Side-chain preferences of a minibinder against a bacterial N-acetyltransferase

The target is 2,3,4,5-tetrahydropyridine-2,6-dicarboxylate N-acetyltransferase from Bacillota, an enzyme of lysine biosynthesis. The site considered here consists mostly of strands and loops, where methionine, leucine and isoleucine side chains lie beside glycine-rich backbone and a few charged residues.

The target sequence, which may represent one domain of the enzyme, is: MIRNYKDNIPVIHESCFVAESADIIGRVSLEENCSIWFGAVIRGDCNFIHIGKGSNIQDNCTVHVGHKEAVKIGEYVTVGHNAIIHGCKIGSNTLIGMGAVILNNAEIGEGTIIGAGSLVTENKKIPSGVLCMGSPAKVIRELTEEEKRRIKESAKFYLEEMKGYK

The starting design, a minibinder of 82 residues, is: SEPVPMPVEDAEAIGDIVREEYGEEANEVVDRMVELYRENIDASVEELEELAAQLGFSEDQQEIADTFLFYYREYEDTFNYQ

Structure prediction before any mutation:
Amino acid sequence: MIRNYKDNIPVIHESCFVAESADIIGRVSLEENCSIWFGAVIRGDCNFIHIGKGSNIQDNCTVHVGHKEAVKIGEYVTVGHNAIIHGCKIGSNTLIGMGAVILNNAEIGEGTIIGAGSLVTENKKIPSGVLCMGSPAKVIRELTEEEKRRIKESAKFYLEEMKGYK
Amino acid sequence: SEPVPMPVEDAEAIGDIVREEYGEEANEVVDRMVELYRENIDASVEELEELAAQLGFSEDQQEIADTFLFYYREYEDTFNYQ
Repeated sequence: MIRNYKDNIPVIHESCFVAESADIIGRVSLEENCSIWFGAVIRGDCNFIHIGKGSNIQDNCTVHVGHKEAVKIGEYVTVGHNAIIHGCKIGSNTLIGMGAVILNNAEIGEGTIIGAGSLVTENKKIPSGVLCMGSPAKVIRELTEEEKRRIKESAKFYLEEMKGYK
Repeated sequence: SEPVPMPVEDAEAIGDIVREEYGEEANEVVDRMVELYRENIDASVEELEELAAQLGFSEDQQEIADTFLFYYREYEDTFNYQ
């Protein structure tokens, strides 16, 4: 369900896919070709949420803000199933592994992988181009060029898959 | 998609992180866990856990081994389920 909150109305580009069971609430902007999958909740009540073009928010994800912490997700970002994105910034061409938790004022660089089930704690700054895993998350190594390319291919896969639901 | 085994180089990188967390006490445990993985690269996390349980680690050593296994599971979930 797409719902207003006070004077804040979701702005969703017409090319986006939003699953019937997803909830998008308040001050949320989705750029071109985003996909929001089943059971996801995106709630911009006390601050704003911006999701850049070609990004996918997979099943049962929660995207929520803090009073002082907006959410900014870049372009061609994959947010894996059941992840929690809370008041943080995620650079373009990044993969957030399923079940990861990203907390207030964390910043994730471009072209990075956050491992499945990882916890990125408040105020953490993760570099661009790395594999980061754990609870709390730690940088494991730099990504290879092939891995960076495969993140982009993953986002492209969801661009194609959403066509079957529109 | 088909599961892909973790490269031994990544098992070694995980081992280095475990050494940082526990210090020199981890060295023997990490060496044994990396070698166990090298010998069993197709093992599931559960199979590797079972094999590790047979290595005769002390209670403190087992905690270190469990930390290694935690990173291995996270690696598998990251690369084989997205």

All structures and outcomes described here are computed predictions, and none is a laboratory measurement.

In the starting design, helix 1 of the binder offers Asp10, in a salt bridge with target Arg141, and Ile17, resting against target Ile140. Helix 4 supplies Tyr71, Glu74, Tyr75, Asp77, Thr78 and Phe79, while Tyr81 and Gln82 in the terminal loop lie against target Met98. Each mutant carries one substitution and is compared with the baseline, the best design up to that point.

Q82S, at the binder's C terminus, is predicted to be harmless. Gln82 lies against target Met98, whereas the shorter serine meets target Leu95. Exchanging one nonpolar neighbor for another brings no evident advantage, and the starting design remains the baseline.

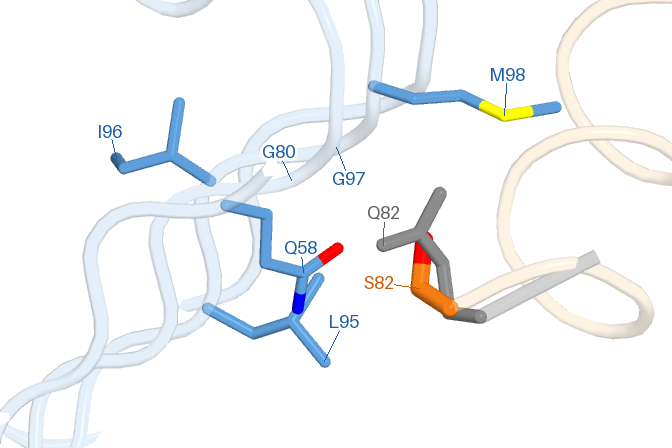
Q82S near target Leu95 and Met98, with the old side chain in gray, the new one in orange and target residues in blue. The close-ups each come from a single predicted structure, whose polar contacts are dashed; the description keeps to bonds found in a majority of the models.

Y75R, in helix 4, is predicted to weaken binding and is set aside. The tyrosine ring rests on target Met133, but the arginine mutant cannot be placed reliably. A flexible, charged side chain is plausibly a poor replacement for an aromatic face against methionine.

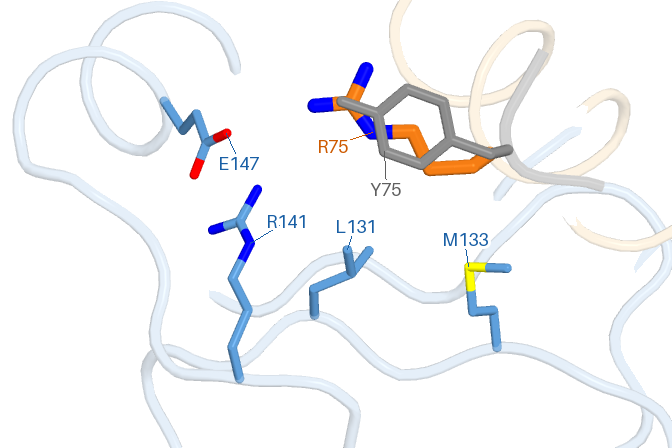
Y75R with target Leu131, Met133, Arg141 and Glu147.

With D10W, in helix 1, the design ranks worse, so the aspartate stays. Tryptophan cannot reproduce the salt bridge to target Arg141, and the mutant's position on the target is uncertain. Loss of the charge pair is a likely cause, although added bulk may contribute.

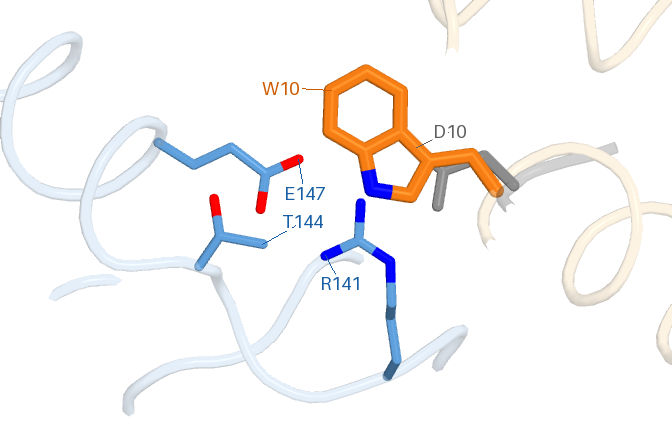
D10W with target Arg141, Thr144 and Glu147.

Q82V leaves predicted affinity essentially unchanged. Like serine, valine contacts target Leu95 in place of Met98, and binder Ile17 also gains contact with target Lys138. A hydrophobic side chain suits a leucine neighbor in principle, but it yields no benefit here and is not retained.

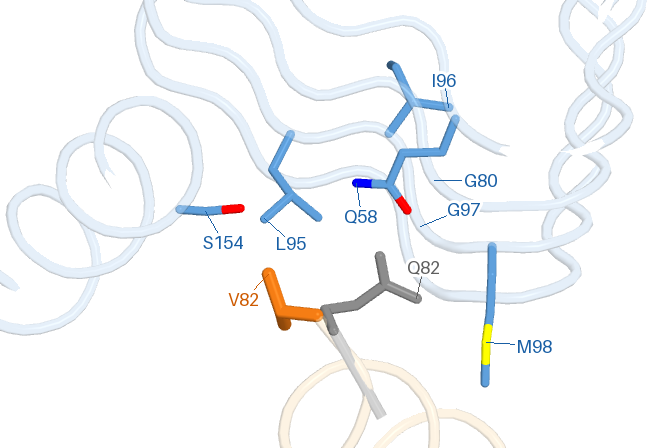
Q82V beside the target loop from Leu95 to Met98.

Q82H is computed to be neutral, and the baseline stands. The contact with target Met98 disappears, and histidine finds no lasting partner. That this costs nothing suggests that the terminal side chain contributes little to the interface.

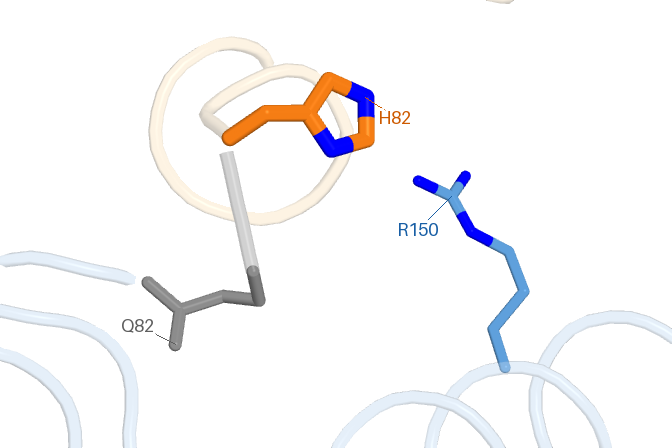
Q82H with target Arg150, the old binder superimposed on the new pose.

Y81R, in the same terminal loop, ranks level with the baseline and is not adopted. Both tyrosine and arginine lie against target Met98. The aliphatic part of arginine may provide all the nonpolar surface this position needs.

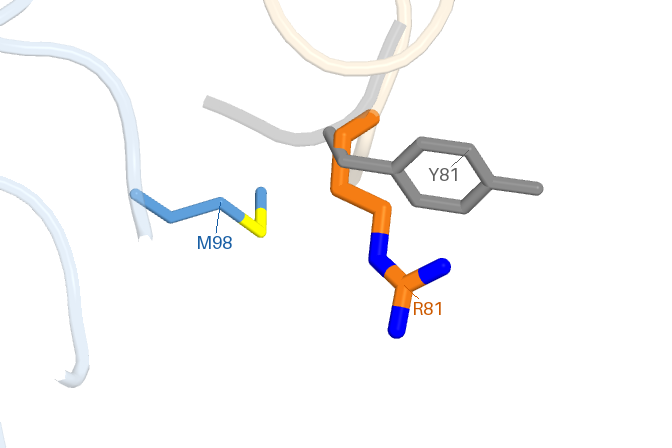
Y81R next to target Met98.

Q82Y makes no appreciable difference to predicted binding. Tyrosine trades target Met98 for Leu95, Arg150 and Ser154. In addition, binder Tyr75 reaches target Leu131, and the backbone of binder Phe79 forms a hydrogen bond with target Arg150. A more extensive interface therefore need not rank better, and Gln82 is kept.

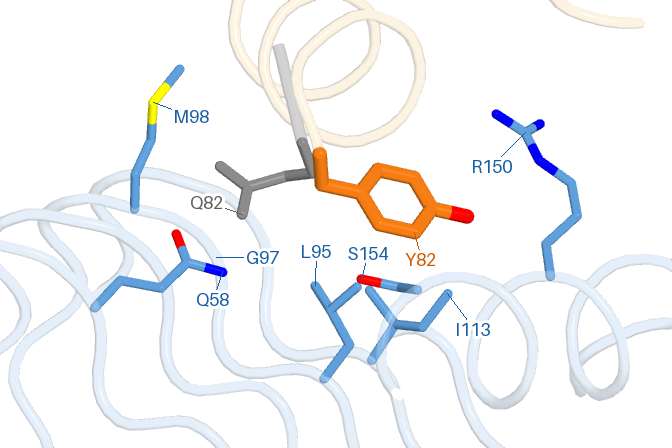
Q82Y among target Leu95, Met98, Arg150 and Ser154.

Y75F is predicted to be harmless, leaving the baseline as it is. Where tyrosine sits against target Met133, phenylalanine only grazes that residue and target Arg141. Taken with the arginine mutant, this suggests that the aromatic ring matters at position 75 and that the hydroxyl is dispensable.

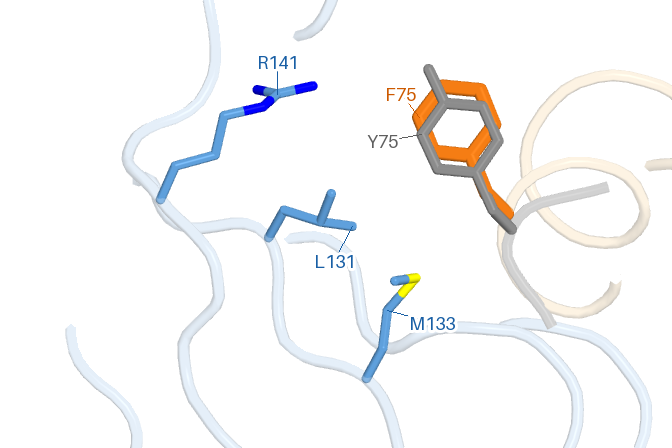
Y75F with target Leu131, Met133 and Arg141.

A13M, in helix 1, ranks about the same as the baseline. Alanine scarcely reaches target Ile140, while the longer methionine lies against both Ile140 and Arg141. Meanwhile, binder Gln82 loses touch with target Met98. There appears to be room for a larger residue here but no reward for it, and alanine remains.

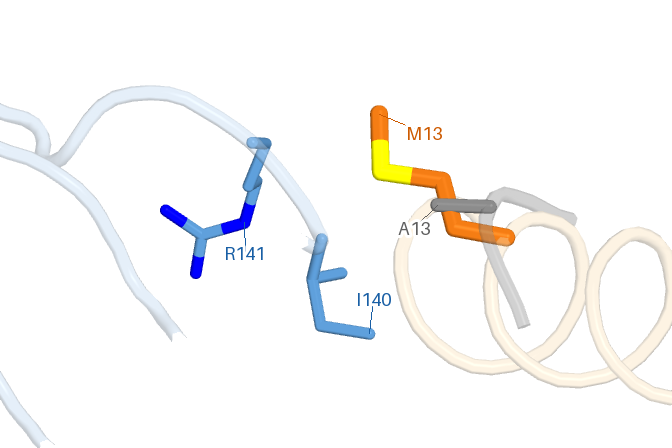
A13M facing target Ile140 and Arg141.

I17V, one turn further along helix 1, is predicted to strengthen binding greatly. Valine keeps the isoleucine's contact with target Ile140 and adds one with Lys138. Helix 4 also gains contacts, as binder Phe70, Tyr71 and Tyr75 meet target Gly134, Ile140 and Leu131, respectively. Valine is branched and hydrophobic like isoleucine but has one carbon fewer, which may let both helices settle more closely on the target. This mutant becomes the baseline.

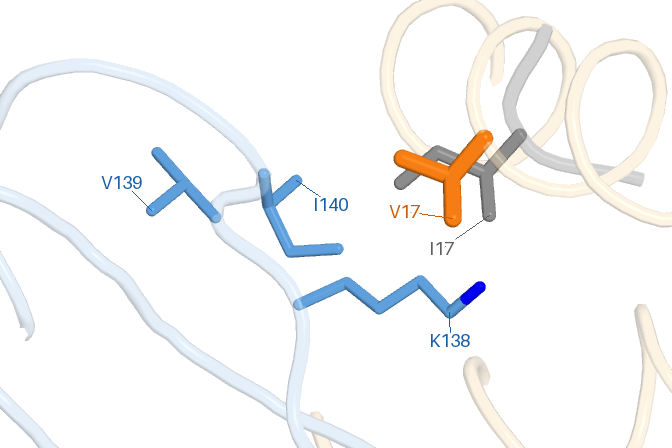
I17V with target Lys138, Val139 and Ile140.

E74Q, in helix 4, is computed to be favorable. Glutamate touches target Ala116 and Met133 and forms hydrogen bonds with Ser118 and the backbone of Gly134. Glutamine preserves those bonds and the Met133 contact, and now bonds to the backbone of Ala116 as well, although binder Phe70 parts from target Gly134. An amide can both donate and accept hydrogen bonds, whereas a charged carboxylate only accepts them and is costly to remove from water. Glutamine therefore probably suits this stretch of exposed backbone better, and it is carried forward with Val17.

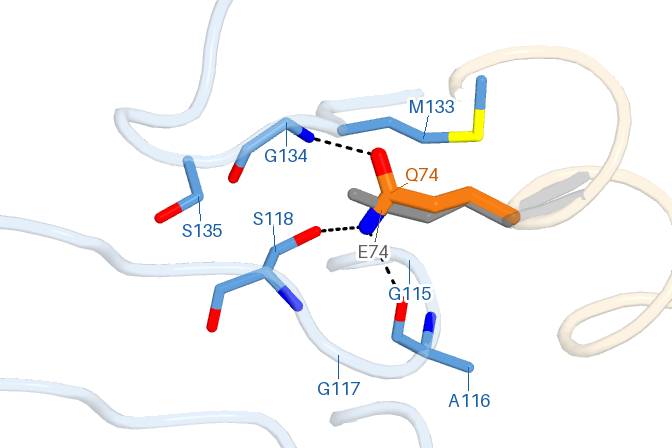
E74Q among target Ala116, Ser118, Met133 and Gly134.

With D10Y, predicted affinity is much lower, and the substitution is discarded. In the baseline, Asp10 both lies against target Arg141 and pairs with its charge. The tyrosine mutant yields no dependable arrangement of the complex, consistent with a neutral ring being unable to replace that pairing.

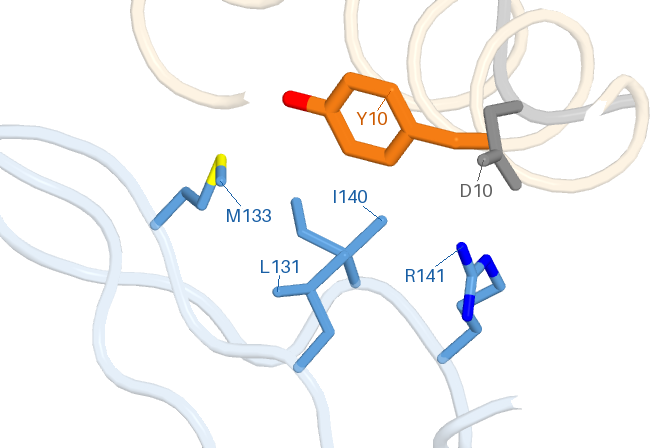
D10Y with target Leu131, Met133, Ile140 and Arg141.

Y75W is predicted to be helpful and joins the baseline. Tyrosine at this stage contacts target Leu131 and Met133, while tryptophan retains only Met133. At the terminus, binder Gln82 gains a contact with target Gly97 and a hydrogen bond to the backbone of Met98. The broader indole may cover methionine more effectively, in keeping with an aromatic preference here, but the contacts alone do not settle the cause.

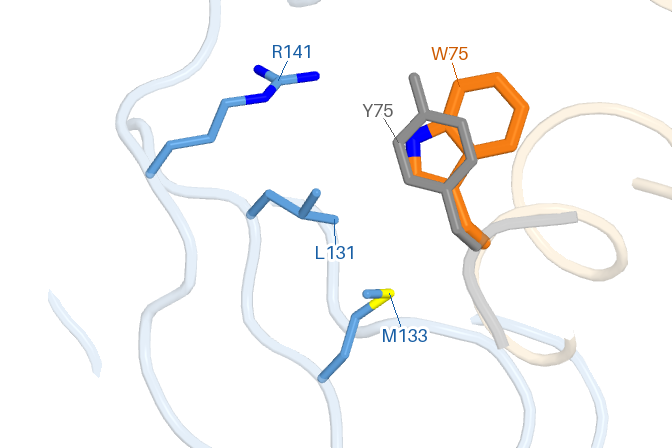
Y75W with target Leu131, Met133 and Arg141.

D10W, now made in the baseline carrying Val17, Gln74 and Trp75, is computed to be strongly unfavorable. The aspartate's salt bridge and close contact with target Arg141 give way to a complex of uncertain geometry. The improvements elsewhere apparently cannot compensate, and Asp10 stays.

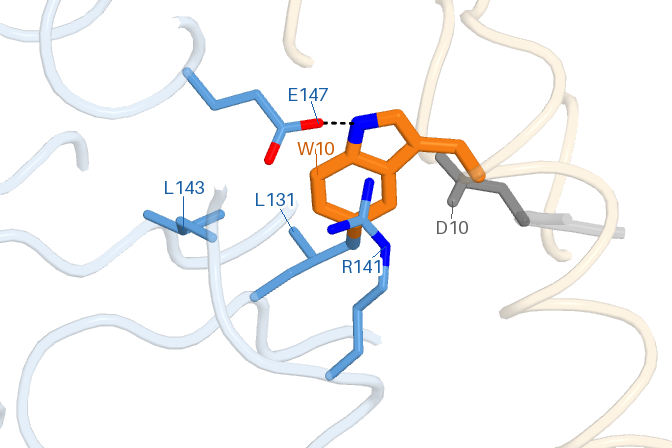
D10W with target Leu131, Arg141, Leu143 and Glu147.

F79V, near the end of helix 4, ranks far worse and is not kept. Phenylalanine spans target Ile113 and Leu131, whereas valine maintains no contact with the target. Hydrophobic character alone seems insufficient when the side chain is too short to reach this nonpolar patch.

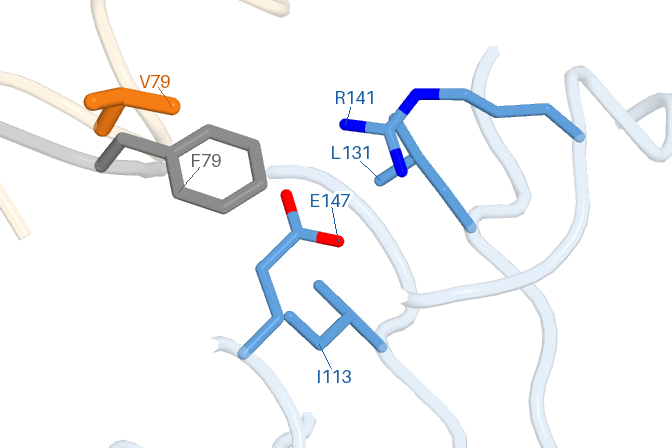
F79V with target Ile113, Leu131, Arg141 and Glu147.

D10S is predicted to be very harmful, so the baseline is unchanged. Serine loses the salt bridge and only brushes target Arg141 and Glu147. Binder Ala13 gains contacts with target Ile140 and Arg141, and binder Phe79 with target Glu147, without making up the loss. Since a small neutral residue fares badly here, as the large ones do, the missing negative charge is a better common explanation than crowding.

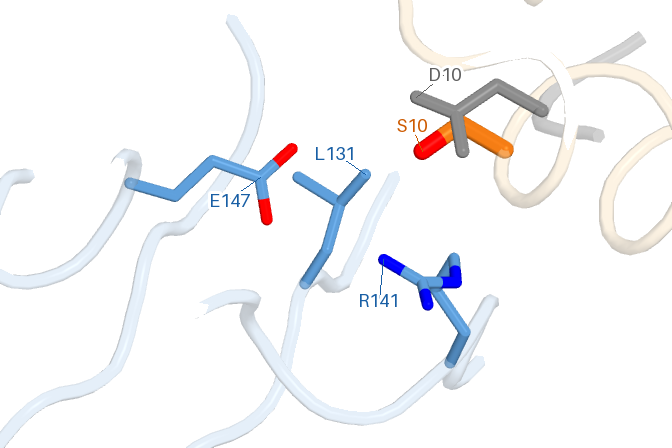
D10S with target Leu131, Arg141 and Glu147.

V17F is predicted to weaken binding sharply, and valine is retained. Phenylalanine keeps the contacts with target Lys138 and Ile140 and extends to Met133. Binder Glu20 also forms a salt bridge with target Lys138, and binder Ala13 and Phe79 meet target Ile140 and Glu147, respectively. However, binder Ile14 loses target Met133, and binder Tyr71 loses both Met133 and Ile140. The ring probably displaces its neighbors from this hydrophobic surface, which fits valine also outranking the larger isoleucine.

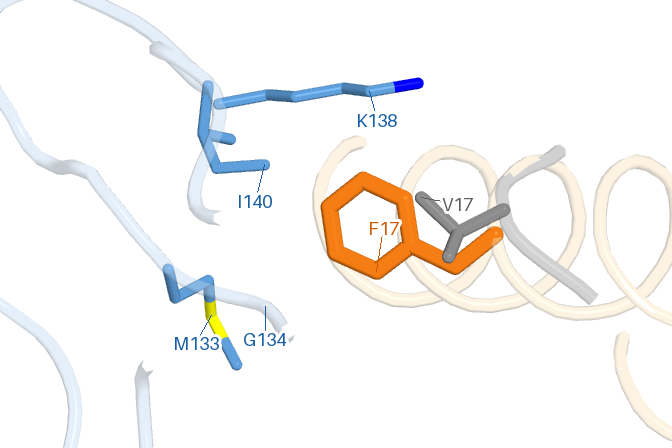
V17F with target Met133, Gly134, Lys138 and Ile140, the old binder superimposed on the new pose.

The best design of the series combines I17V, E74Q and Y75W. It ranks far better than the starting design, and its interface is predicted with confidence.

Its sequence is: SEPVPMPVEDAEAIGDVVREEYGEEANEVVDRMVELYRENIDASVEELEELAAQLGFSEDQQEIADTFLFYYRQWEDTFNYQ

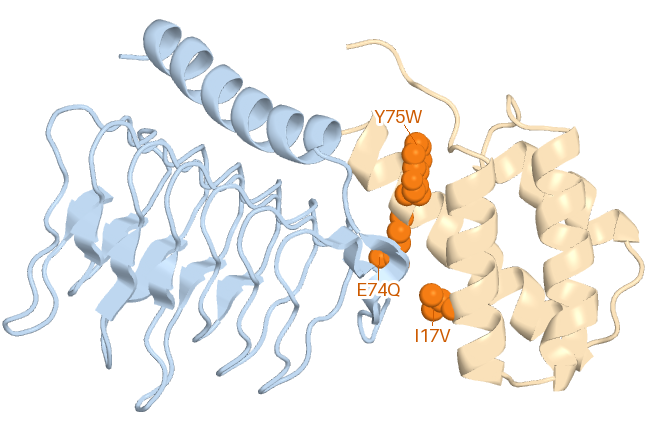
The whole final complex, with the target in pale blue, the binder in pale orange and the side chains that differ from the start as orange spheres.

The predictions favor a binder that fits closely over the hydrophobic surface formed by target Ile113, Leu131, Met133 and Ile140. On helix 1, this means a compact valine at position 17, accompanied by an aspartate at position 10 to pair with target Arg141. On helix 4, it means an aromatic residue at 75, with tryptophan the best of those tried, and the reach of phenylalanine at 79. At binder position 74, a neutral amide is preferred for hydrogen bonding to target Ser118 and the nearby loop backbone. Binder Ile14, Phe70, Tyr71, Asp77 and Thr78 complete the modelled interface, along with a salt bridge from binder Glu21 to target Lys138, although no mutant tests these positions.

The predictions disfavor removing the charge at binder position 10, enlarging 17, placing arginine at 75 and shortening 79. Positions 13, 81 and 82 tolerate the substitutions tried but gain nothing from them, even where new contacts appear.